The target is a DUF1652 domain-containing protein from an unclassified Pseudomonas.

Target sequence: MLSHQDLQHLMEREFLPLRCQTTFDTEGAMTVRVTHPKTDEVVFVSSAIATQTLISSRDLLKLVGELRQSFAAARQGKAANGPVLGR

Starting binder sequence: SEEELAAGKAALEALMEAAEPPATEGEIAERSAEIERLFDELDALGVTDPVMLSIMLRVQRIALDPEEYSARVFEEGIKLLRKVVAEARSQ

Predicted complex (target, then binder):
Amino acid sequence: MLSHQDLQHLMEREFLPLRCQTTFDTEGAMTVRVTHPKTDEVVFVSSAIATQTLISSRDLLKLVGELRQSFAAARQGKAANGPVLGR
Amino acid sequence: SEEELAAGKAALEALMEAAEPPATEGEIAERSAEIERLFDELDALGVTDPVMLSIMLRVQRIALDPEEYSARVFEEGIKLLRKVVAEARSQ
Repeated sequence: MLSHQDLQHLMEREFLPLRCQTTFDTEGAMTVRVTHPKTDEVVFVSSAIATQTLISSRDLLKLVGELRQSFAAARQGKAANGPVLGR
Repeated sequence: SEEELAAGKAALEALMEAAEPPATEGEIAERSAEIERLFDELDALGVTDPVMLSIMLRVQRIALDPEEYSARVFEEGIKLLRKVVAEARSQ
């Protein structure tokens, strides 16, 4: 089972070089907040992520894959005239 | 060993940043199928080690955006996942 600290570490590394901050509410729901490290501009936020169902590595892969797809979609929708590959 | 896996991940990350010609459609399909098989195997082994999981996540990035990566990146990702399988089985 992944601890909240392990999840935090994994998520932080997944969005480098951007800053990724993870927080957990009292029910264990995760919020992922991605910002530019120099400007603190918020690039992407995903809230109310259920983590109590992360039992297997496939569960984690699915979660992170969905987060990265949402991240990529958010950046493409905001990148007027210049689509940017999501990372 | 955990040190070898971490070094392998760093090497893969460096290779993913290199500007190399992307893989062909045939190379993508074959290698993506192998990556999925290895993910299934690691899931069946019950991998929970954070270093191993971080490698799986990095290789998933290749599979989710396959047109951005060369055949060499796919091959090195597969080789690294095979090392993770071997390590998981030894524990």

All structures and binding effects described here are inferred by computation, and none has been observed in an experiment.

## Round 1

If you don't mind my asking, does L57R/D65N reduce the binder's hold on the target? Yes, the predicted hold is greatly reduced. In the starting design, our first template, binder L57 sits on helix 3 against target L10, E14, L60, L61 and V64. The variant has no reliable placement, plausibly because arginine brings a charge into this largely hydrophobic patch. Binder D65, in a loop, had no lasting target contact to lose.

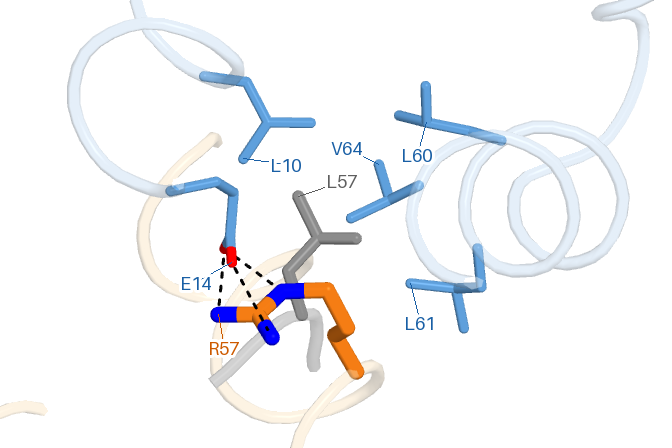
L57R beside target L10, E14, L60, L61 and V64, with the old side chain gray, the new one orange and target residues blue. In every panel, a dashed line is a polar contact in that particular model; only those that persist from model to model count as bonds in the text.

## Round 2

Can L53I/Q60F be regarded as beneficial for engaging the target? No, it is predicted to be very detrimental. On helix 3, binder L53 touches target L2, L10, S57 and L60, whereas isoleucine, which branches closer to the backbone, keeps only L10. Binder F60 still meets target L61 but lacks glutamine's hydrogen bond to its backbone, and binder L57 loses target L60. Either mutation could be responsible.

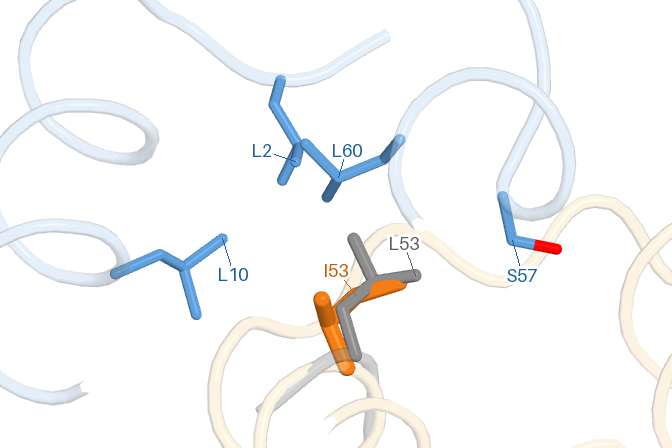
L53I with target L2, L10, S57 and L60.

## Round 3

Suppose M56H/D65E were present: would this become a poorer binder? Yes, a far poorer one, by prediction. Binder M56, on helix 3, lies against target S57 and L61, and the variant cannot be positioned with confidence. A rigid, polar histidine may be a poor substitute for flexible, greasy methionine, although the accompanying loop mutation cannot be ruled out.

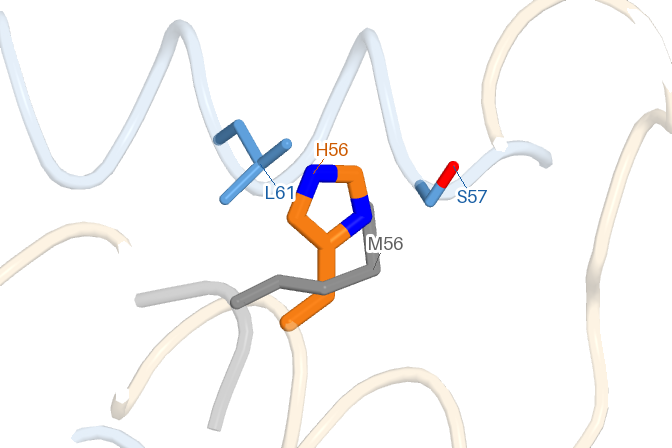
M56H with target S57 and L61.

## Round 4

In the computational model, does M56L/D65T tighten or loosen the complex? Neither; the modelled complex is about as tight as before. Binder L56 gives up target S57 but keeps L61, while binder T65, like the aspartate before it, forms no persistent contact. A medium-sized hydrophobic side chain seems sufficient at position 56. With no gain, the template stays unchanged.

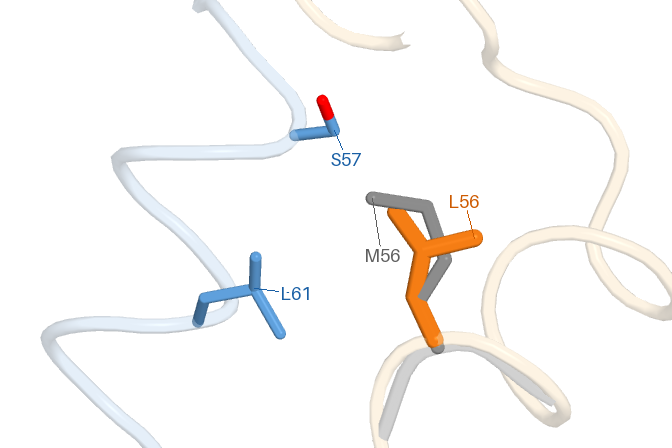
M56L with target S57 and L61.

## Round 5

Would you say F39H/D40K hurts or helps binding? Neither, in the prediction. On helix 2, binder F39 contacts target R58 and L61, and histidine retains only L61. Binder D40 forms a salt bridge with target R58, which lysine merely grazes. Binder E36 also loses its backbone hydrogen bond to that arginine. These contacts appear dispensable, perhaps because other binder acids remain nearby, but the mutations are not adopted.

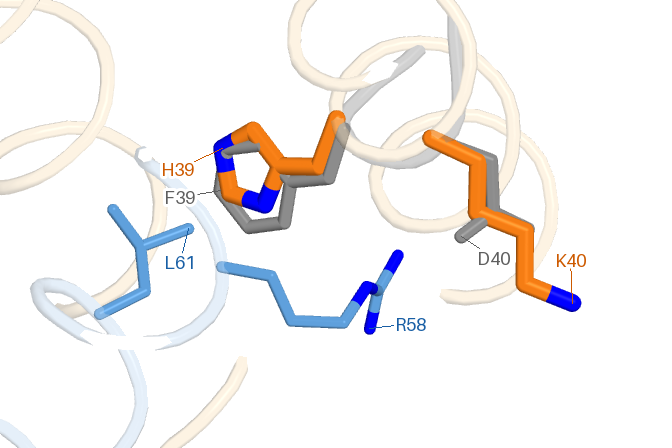
F39H/D40K with target R58 and L61.

## Round 6

So, T48I/R61Q: good idea or bad idea for binding? Bad idea; predicted binding drops. Binder R61, on helix 3, forms a salt bridge with target E14 and a hydrogen bond to its backbone, despite lying near the positive target R68. Neutral glutamine loses both bonds and rests against R68 instead, which probably explains the drop. In a binder loop, T48 only brushes target M1 and L2, and isoleucine adds just a faint touch of target I55.

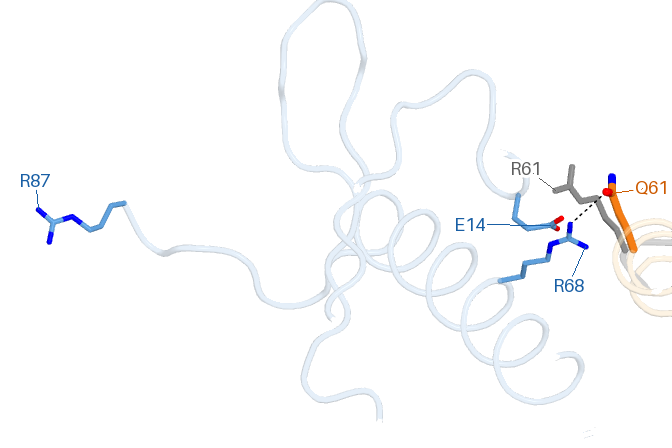
R61Q with target E14, R68 and R87.

## Round 7

May I ask whether P50A/L57I reduces the hold on the target? Yes, the computed hold falls sharply, and no dependable arrangement of the complex emerges. Binder P50, on helix 3, only skims target D6 and L10, whereas binder L57 fills the hydrophobic patch. Isoleucine is just as greasy as leucine, so shape may matter here as well as polarity. Losing the proline could also contribute.

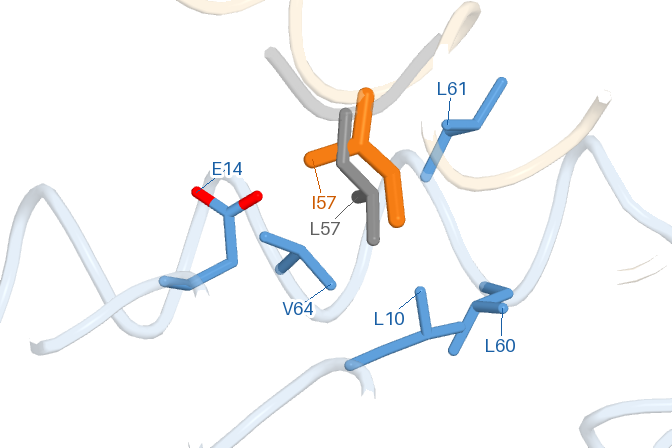
L57I with target L10, E14, L60, L61 and V64.

## Round 8

Can P50K/Q60V be considered beneficial for target engagement? No, the model finds it highly detrimental and cannot settle on a placement. Valine is short and has no side-chain group to reproduce binder Q60's hydrogen bond to the backbone of target L61. Phenylalanine lacked one too, suggesting that this bond matters, though the lysine replacing binder P50 is another possible cause.

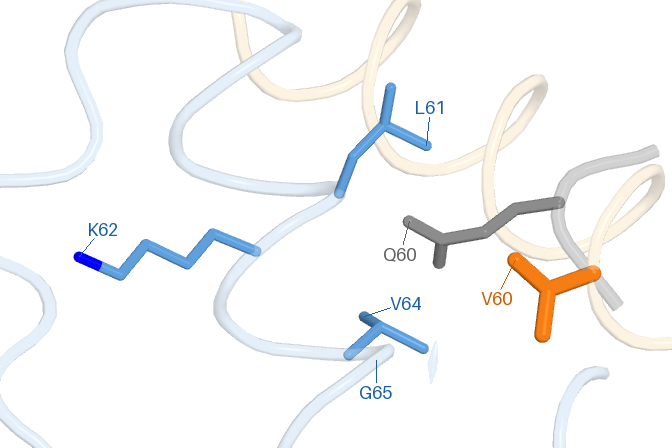
Q60V, laid onto the earlier design's pose, with target L61, K62, V64 and G65.

## Round 9

If E36K/V47E were present, would the binder be poorer? Yes, it is expected to be much poorer. Binder E36, on helix 2, has a salt bridge with target R58, while lysine makes no stable contact. The binder's loop residue 47 trades a light touch of target S57 for one of M1.

The losses spread: binder F39 leaves target R58, and binder D43 loses hydrogen bonds to target S57 and the R58 backbone. Meanwhile, target R13 gains a salt bridge with binder E13 but also a like-charged neighbor in binder R58. Disturbing D43 may be what separates this result from round 5.

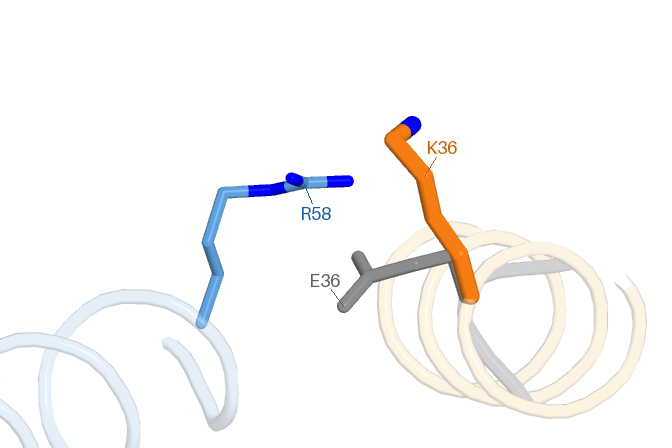
E36K with target R58.

## Round 10

Does K9L/P66G tighten or loosen the modelled complex? It tightens the complex. Binder K9, on helix 1, hardly reaches target R13, whereas leucine settles against it. Plausibly this removes repulsion between positive charges and offers the arginine's long stem a nonpolar partner. Binder loop position 66 has no regular contact either way, but glycine could help indirectly.

The gain comes even though binder L57 loses target E14 and binder R58 lies near target R13. This variant becomes the template.

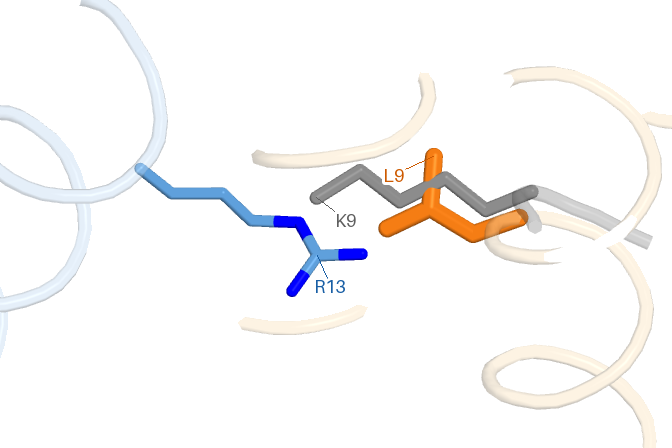
K9L with target R13.

## Round 11

Does L53R/L57M hurt or help binding? It hurts badly in the prediction, leaving no trustworthy pose. The template's L53 and L57 together cover target L2, L10, S57, L60, L61 and V64. Arginine would probably bury a charge among these residues, and methionine changes the shape presented to them. Their separate effects are unknown.

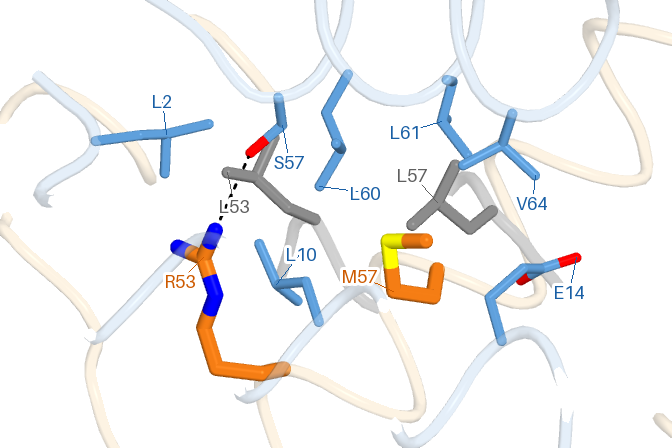
L53R/L57M with target L2, L10, E14, S57, L60, L61 and V64.

## Round 12

How about M52K/R58A: good idea or bad? Bad idea; computed affinity falls. Both positions are on binder helix 3, where neither M52 nor its replacement keeps a target contact. Alanine ends binder R58's closeness to the positive target R13, but also its salt bridge with target E14. Binder R61 then lies against target E14 and R68 and loses its hydrogen bond to the E14 backbone. The bonds to E14 seem worth more than the relief from repulsion.

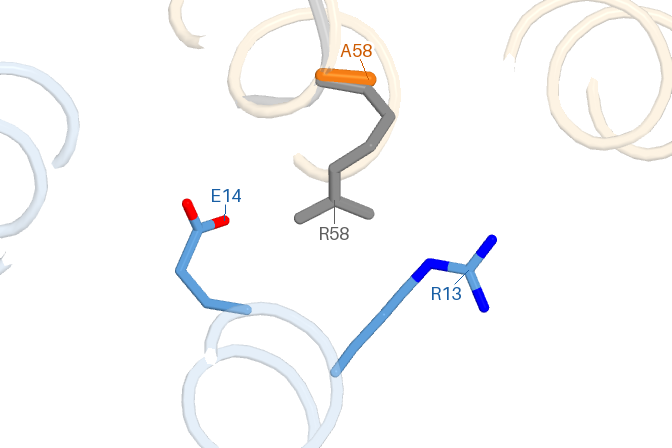
R58A with target R13 and E14.

## Round 13

Might I ask if M56F/L64Y reduces the binder's hold? Yes, the predicted hold is severely reduced, and the binder's position becomes uncertain. Binder M56 rests on target S57 and L61, while binder L64, farther along helix 3, scarcely meets target G65. Either aromatic replacement could crowd the interface. Since leucine was tolerated at 56 and the histidine variant fared badly, that site may dislike rings.

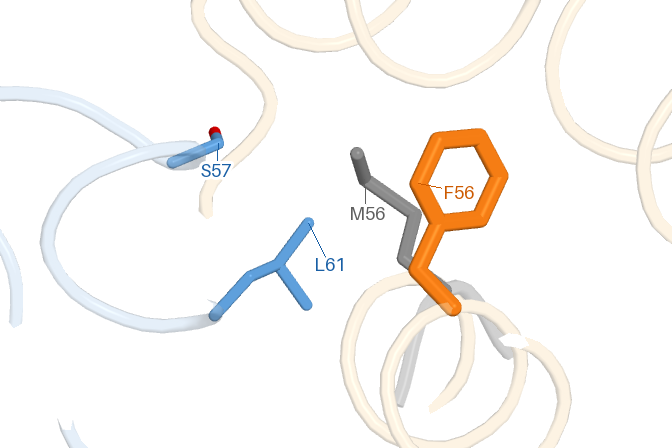
M56F with target S57 and L61.

## Round 14

Can P50Y/R61Y be regarded as beneficial for engagement? No, it is computed to be detrimental. Binder P50 now contacts target D6, and tyrosine extends this to target H9 and L10. Binder Y61, however, leans on target R68 and forfeits arginine's bonds to target E14, and binder R58 loses its salt bridge with E14 too. As in round 6, abandoning this glutamate is the likely cost.

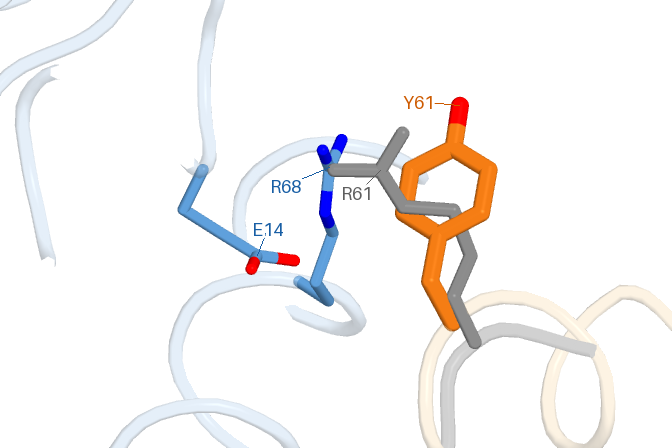
R61Y with target E14 and R68.

## Round 15

Suppose the binder carried L53N/M56A: would it bind more poorly? Yes, far more poorly in the model, which finds no convincing placement. Asparagine puts a polar group where binder L53 met the target's leucines, and alanine is probably too short to replace binder M56 against target S57 and L61. Together they would remove much of helix 3's hydrophobic face.

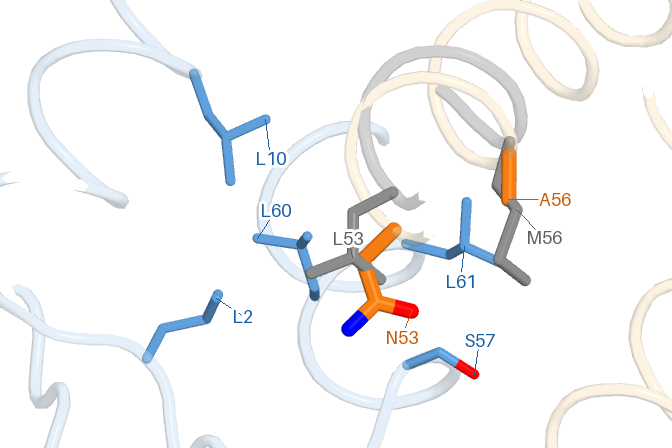
L53N/M56A, laid onto the earlier design's pose, with target L2, L10, S57, L60 and L61.

## Round 16

In the model, does S54E/V85I tighten or loosen the complex? It tightens it. Binder S54, on helix 3, makes only glancing contact with target L10 and R13. The longer glutamate lies against both and forms a salt bridge with R13. Binder position 85, on helix 4, has no sustained target contact before or after, so S54E is the likelier contributor, although it is not tested alone. Both mutations are kept.

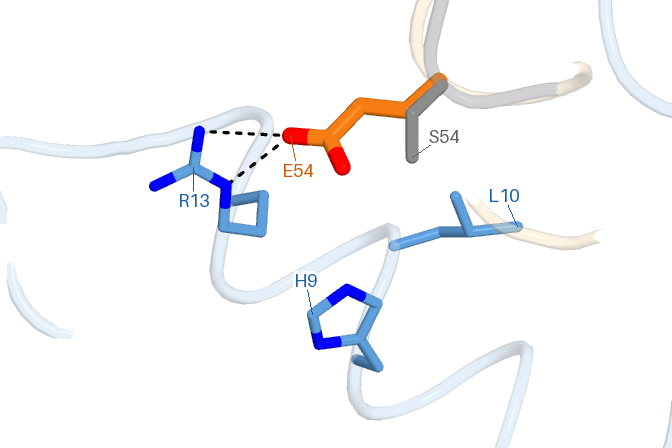
S54E with target H9, L10 and R13.

## What the target wants

The best design overall carries K9L/S54E/P66G/V85I. Its interface is modelled with confidence, and its predicted binding is far better than that of the starting design.

Final binder sequence: SEEELAAGLAALEALMEAAEPPATEGEIAERSAEIERLFDELDALGVTDPVMLEIMLRVQRIALDGEEYSARVFEEGIKLLRKVIAEARSQ

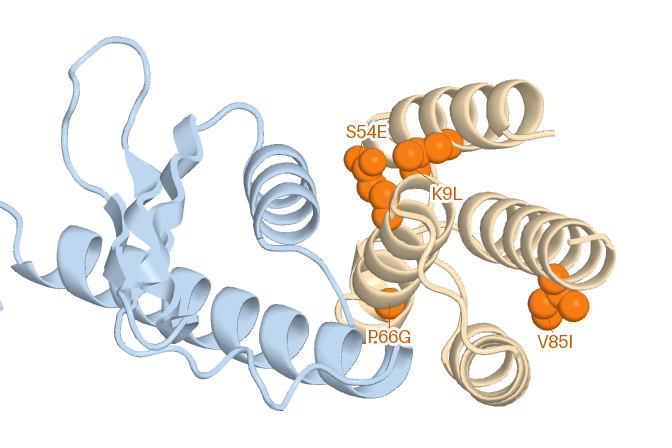
The whole final complex, with the target pale blue, the binder pale orange and side chains that differ from the start as orange spheres.

The predictions favor a closely fitted hydrophobic face on binder helix 3: leucines at 53 and 57, and methionine or leucine at 56, covering the target patch around L10, L60, L61 and V64. Beside them, they favor binder Q60, which hydrogen-bonds to the backbone of target L61.

Around this core, they favor complementary charges. Binder R58 and R61 pair with target E14. Target R13 is best served by binder E54 and E13, with leucine rather than lysine at binder position 9. On helix 2, binder E36 pairs with target R58, and binder D43 hydrogen-bonds to target S56, S57 and the R58 backbone, while binder F39 and D40 appear more negotiable.

Because every mutation came with a partner, these preferences remain inferences. The predictions argue against polar, charged or reshaped replacements for the binder's core leucines, rings or very small side chains at its position 56, and hydrophobic replacements for its Q60. They also disfavor changes that disturb binder D43 or sacrifice the salt bridges to target E14.